# Designing a minibinder against a LysR family transcriptional regulator

The target, a LysR family transcriptional regulator from Pseudomonadota: MFDPRLLRAFVTIFESGSFTAAADKLHLTQSTISQQLARLEESVGHSLIDRTARPLQLTASGEYLIGYAQRILTLQQEAEAVLKDPAGSIPIP

The starting binder: MSTEEDEDDYIFDRVEREFKRALRFYPKRGTPDALIDILFDLLDQMYDAVIRAVERKAEREEN

Every structure and outcome here is a computer prediction, and none has been measured in the lab.

## The helix faces opposite target R71 and F2

What does F12→G + F40→T do to the starting design? Predicted binding is reduced. Binder F12 lies against target Y68, R71 and I72, while binder F40 has no consistent partner. The variant cannot be placed reliably, so the starting design remains the incumbent. Losing the F12 ring is a plausible cause, especially as glycine also tends to destabilize helices.

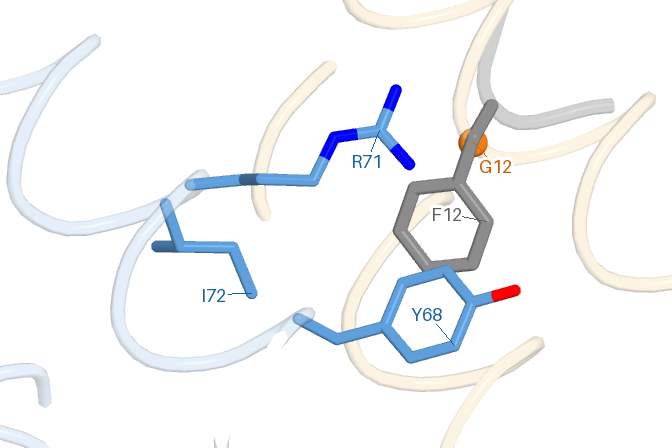
F12→G beside target Y68, R71 and I72, with the old side chain gray, the new one orange and target residues blue. Here and below, any dashes link polar atoms that lie close in one sampled model; some don't hold up in repeat predictions, and the text doesn't count them.

How about F40→Y + D44→Q? Computed binding goes up, and both swaps carry forward. Binder Q44 keeps the aspartate's hydrogen bond to the backbone of target F2 and also rests against that residue, probably thanks to its longer reach. Binder Y40 makes no consistent contact, though its share of the gain can't be separated out.

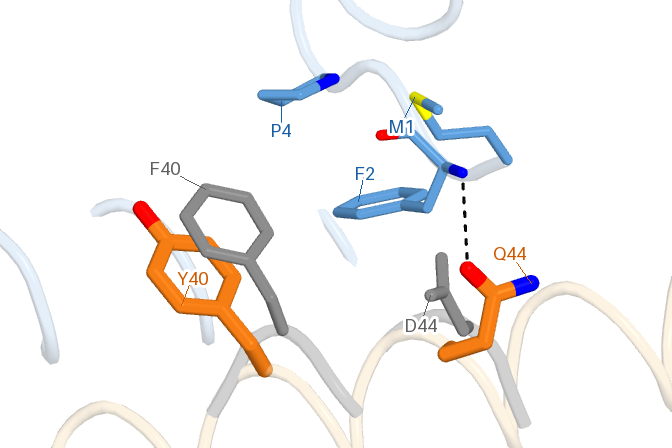
D44→Q + F40→Y near target M1, F2 and P4.

Is there room for I36→V + M46→Y? The modelled interaction gets weaker, with no dependable pose. In the incumbent, binder I36 touches target L83, and M46 fits against target I72 and L75. A rigid tyrosine may crowd a space that flexible methionine can adapt to.

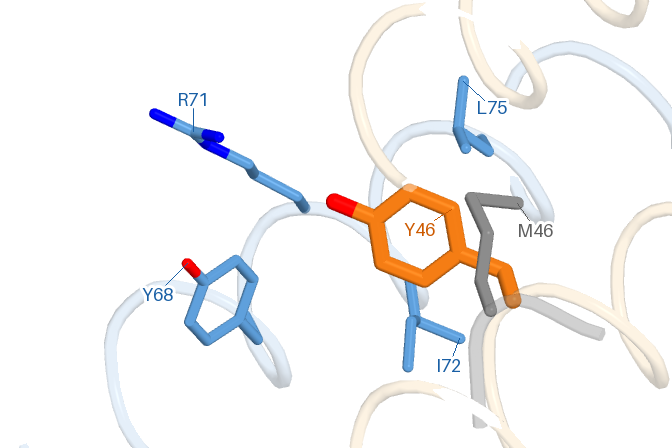
M46→Y with target Y68, R71, I72 and L75.

What happens with Y47→I + K57→R? Predicted binding is essentially unchanged, and the incumbent stays. Binder I47 keeps target F2 and L7, trades target L40 for I72, and gives up the tyrosine's hydrogen bond to target S43. Binder R57 leans on target Y64 as the lysine does. Nonpolar contact may matter more at position 47 than the hydrogen bond.

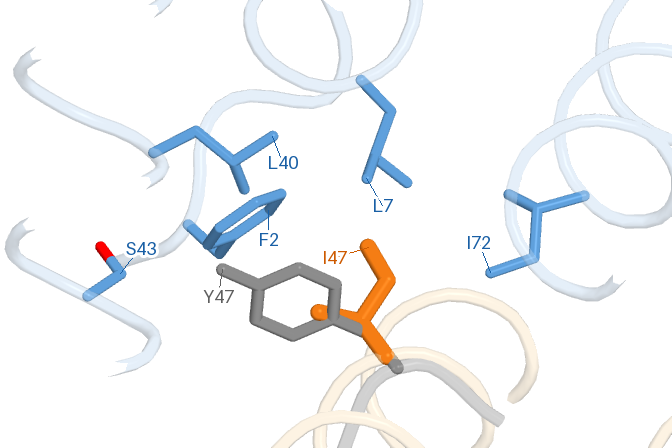
Y47→I among target F2, L7, L40, S43 and I72.

## Binder positions 12, 19 and 44

How does F12→D + F19→W fare? Predicted affinity decreases sharply, and the model finds no convincing arrangement. Aspartate puts a small, charged group where binder F12 covers target Y68, R71 and I72. Tryptophan adds bulk where binder F19 meets target L75 and A79. Either could be responsible.

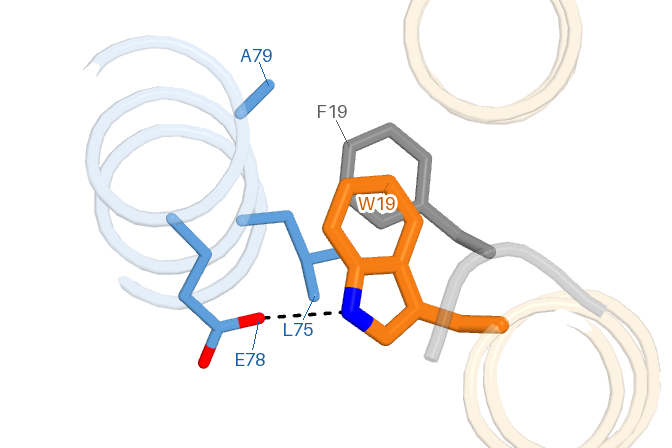
F19→W next to target L75, E78 and A79.

And F12→R + L39→M? Computed binding goes down steeply, leaving the pose uncertain. Binder L39 only grazes target A79 and L83, so suspicion falls on position 12, where arginine replaces a nonpolar ring with a positive charge beside target R71.

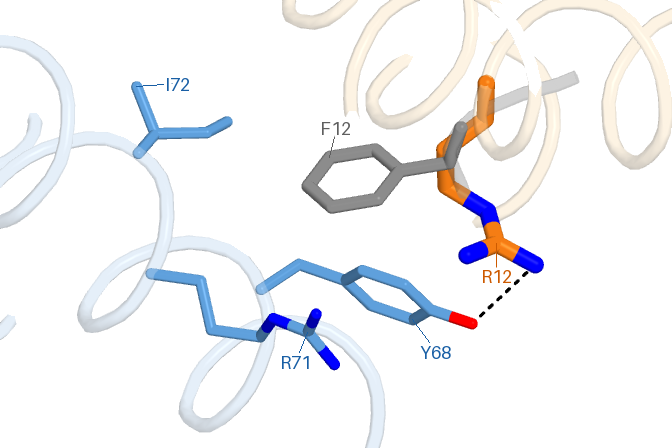
F12→R alongside target Y68, R71 and I72.

What comes of F19→V + Q44→M? The modelled interaction gets much weaker, and its geometry is unreliable. Valine may be too short to reach target L75 and A79, while methionine cannot reproduce binder Q44's hydrogen bond to the target F2 backbone.

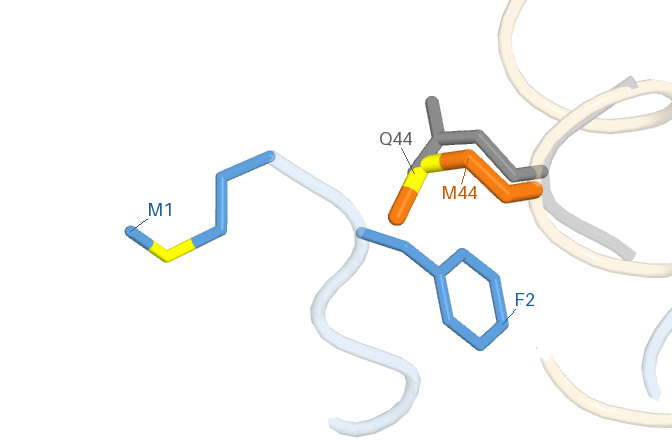
Q44→M near target M1 and F2.

Does P27→R + Q44→W make a difference? Predicted binding is reduced. Binder W44 lies against target M1 and F2 but loses the backbone hydrogen bond, which its extra surface may not repay. Binder R27 just brushes target V82, and neighbouring binder Y26 loses its contact there.

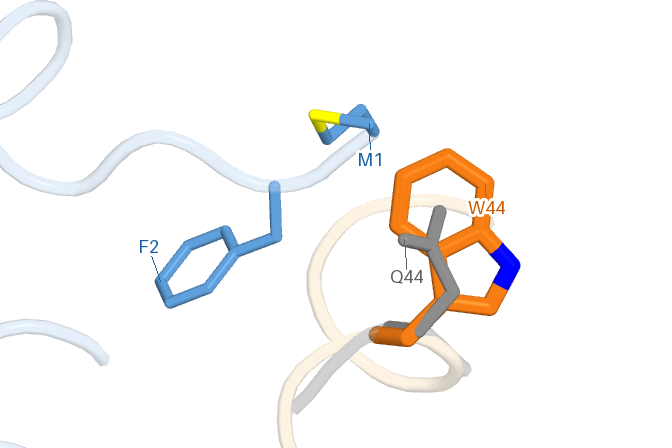
Q44→W beside target M1 and F2.

## Around target Y64 and L75

What about F12→Y + V54→I + E55→H? Predicted affinity holds about level, so none of these swaps is kept. Binder Y12 retains only target Y68, I54 trades target S61 for H46, and H55 gains a hydrogen bond to the backbone of target V44. Gains and losses may cancel. Unlike the glycine, aspartate and arginine variants, this one keeps a ring at position 12, which suggests that the ring matters.

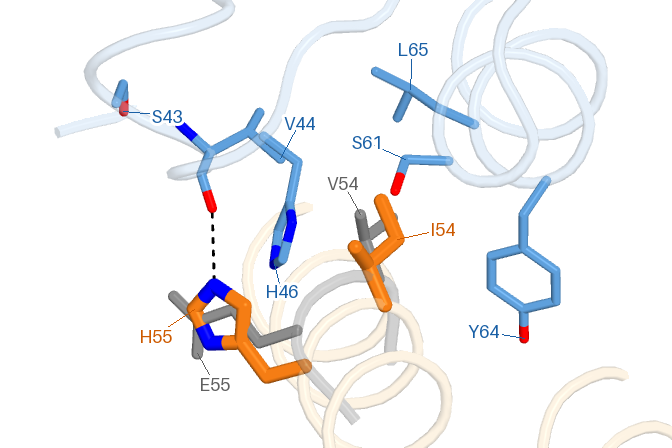
V54→I + E55→H with target S43, V44, H46, S61, Y64 and L65.

Where does F19→L + K28→Y lead? Computed binding goes down a long way, with no trustworthy pose. Leucine is nonpolar but lacks the broad face that binder F19 offers target L75 and A79. The other swap alters binder K28, which touches target I90. Larger and smaller replacements for F19 have now appeared in much weaker predictions, hinting at a close fit, though always with a second swap.

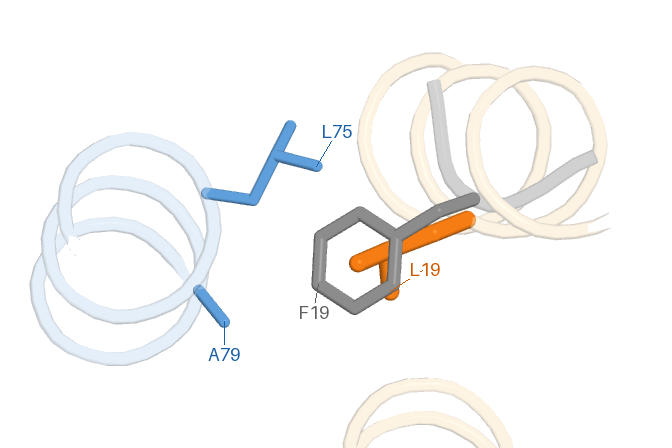
F19→L opposite target L75 and A79.

What is the effect of D13→E + V50→A + A58→M? Predicted affinity increases greatly, and this variant becomes the incumbent. Binder A58 touches only target H46, whereas M58 also reaches target A60, S61 and Y64. Binder E13 preserves the salt bridge to target R71, and A50 keeps target Y68 while releasing L65.

Nearby, binder A53 shifts from target Y64 to Y68, and binder E61 gains both packing and a hydrogen bond with Y64. The methionine's reach is an appealing explanation, perhaps helped by a smaller residue at 50 letting the helix settle, but the three swaps share the credit.

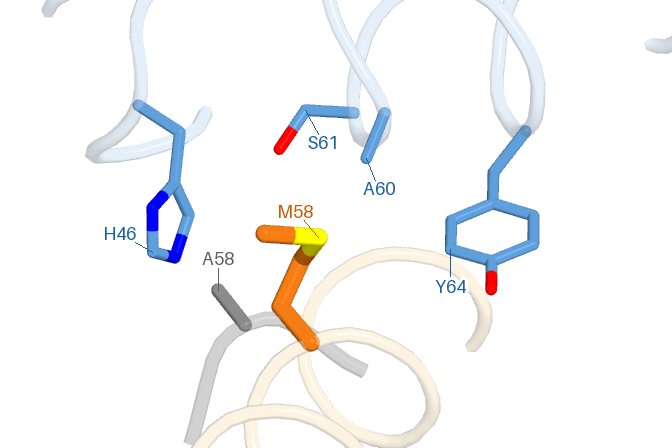
A58→M among target H46, A60, S61 and Y64.

## The patch from target E78 to L83

How does the interface respond to L23→E + Q44→R + E61→K? The modelled interaction gets weaker. Binder L23 spans target E78, A79 and V82, but glutamate keeps only E78 and brings like charges together. Binder R44 loses the backbone hydrogen bond to target F2, and K61 loses the hydrogen bond to target Y64. Each swap has a plausible cost.

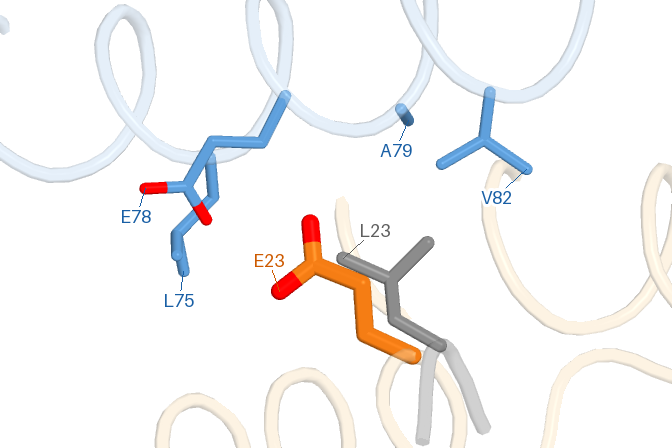
L23→E with target L75, E78, A79 and V82.

What if the swaps are L23→H + E61→A? Predicted binding is reduced, despite a few new contacts along binder helix 2. Binder H23 touches target E78 but misses A79 and V82, and A61 hardly reaches target Y64. No like charges meet at position 23 this time, so lost packing there or the missing Y64 bond may be enough.

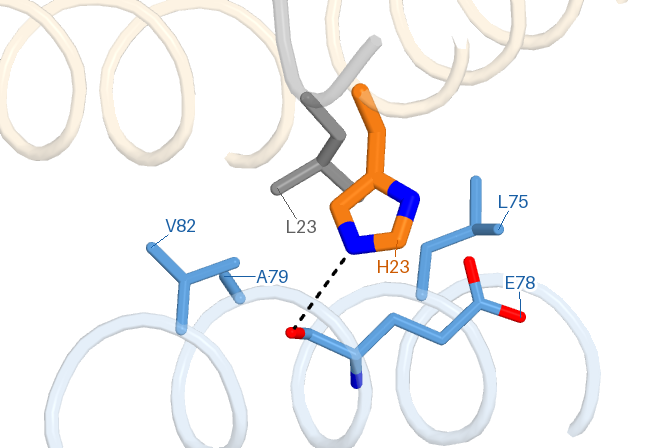
L23→H beside target L75, E78, A79 and V82.

How does L23→K + P27→I + Y47→F turn out? Computed binding goes down. Binder K23 forms a salt bridge with target E78 but gives up A79 and V82, while I27 picks up target V82 and I90. Binder F47 keeps the tyrosine's packing without its hydrogen bond to target S43. Across the three replacements for L23, nonpolar coverage seems more valuable than charge pairing.

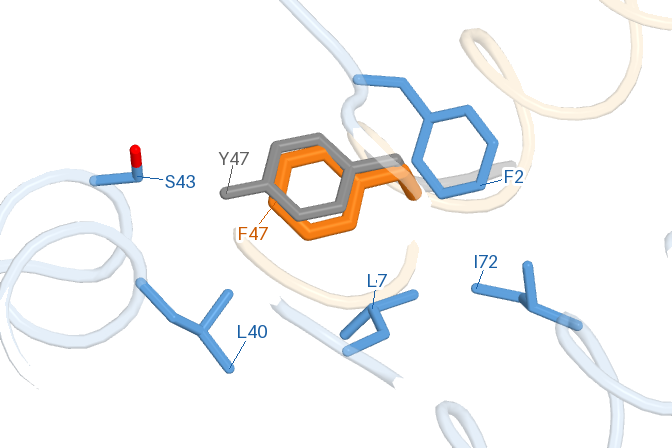
Y47→F among target F2, L7, L40, S43 and I72.

What follows from I36→A + A53→V? Predicted binding is improved, and both swaps join the incumbent. Binder A36 still touches target L83, and V53 still touches target Y68. The new contacts are elsewhere: binder L39 meets target A79 as F19 leaves it, and Y40 packs against and hydrogen-bonds to target Q76. A smaller residue at 36 may let helix 2 sit closer. If so, the earlier setback with valine there more likely reflects its partner, M46→Y.

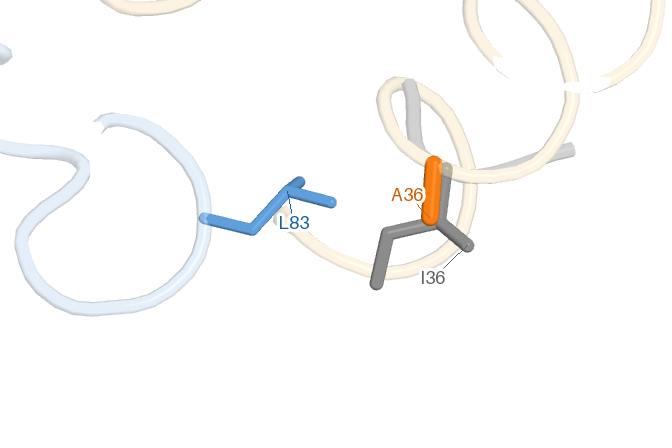
I36→A next to target L83.

What does D9→E + P27→I + T31→G bring? Predicted affinity decreases, so the incumbent stands. Binder E9 loses the aspartate's hydrogen bond to target Y68, I27 rests on target V82, and G31, like the threonine, has no consistent partner. Binder Y40 also loses its hydrogen bonds to target Q76 and E80. Glycine may loosen the loop leading into helix 2, but the contacts don't establish why.

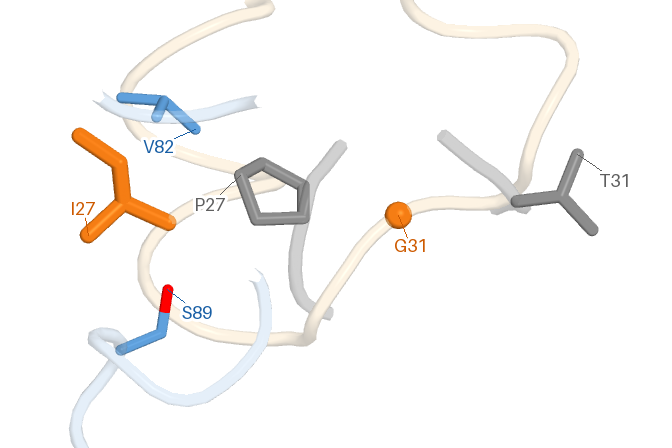
P27→I + T31→G near target V82 and S89, with the old binder laid onto the new pose.

## The whole interface

The best design carries F40→Y + D44→Q + D13→E + V50→A + A58→M + I36→A + A53→V. It has a confidently modelled interface and far stronger predicted binding than the starting design.

Its sequence: MSTEEDEDDYIFERVEREFKRALRFYPKRGTPDALADILYDLLQQMYDAAIRVVERKMEREEN

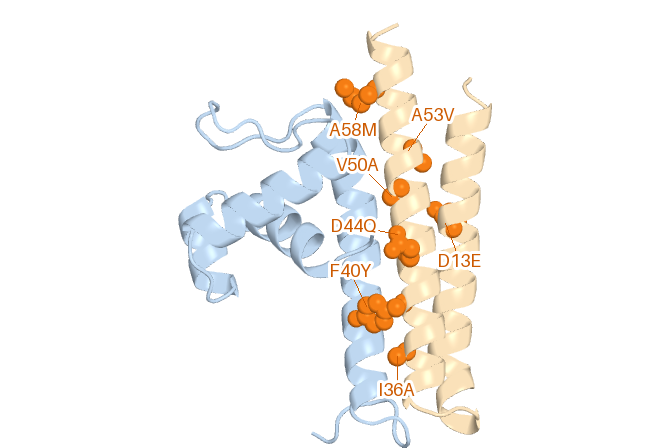
The final complex, with the target pale blue, the binder pale orange and side chains that differ from the start as orange spheres.

What does this target want from a binder? The predictions favor nonpolar coverage of the target helix running from Y64 to L83. On binder helix 1, that means an aromatic ring at 12, phenylalanine at 19 and leucine at 23, with acidic residues at 13 and 16 pairing with target R71.

On binder helix 2, they favor glutamine at 44 for the target F2 backbone, flexible methionine at 46, and a sizeable hydrophobic side chain at 47. Alanines at 36 and 50 accompany the gains, as do valine at 53 and a long methionine at 58. Binder D9, Y40 and E61 supply hydrogen bonds to target Y68, Q76 and E80, and Y64, respectively.

The predictions disfavor glycine or a charge at binder position 12, resizing F19, polar residues at 23, tyrosine at 46, and swaps that give up the hydrogen bonds at 44 or 61. Because every variant combines swaps, these preferences are inferences, best supported where several replacements point the same way.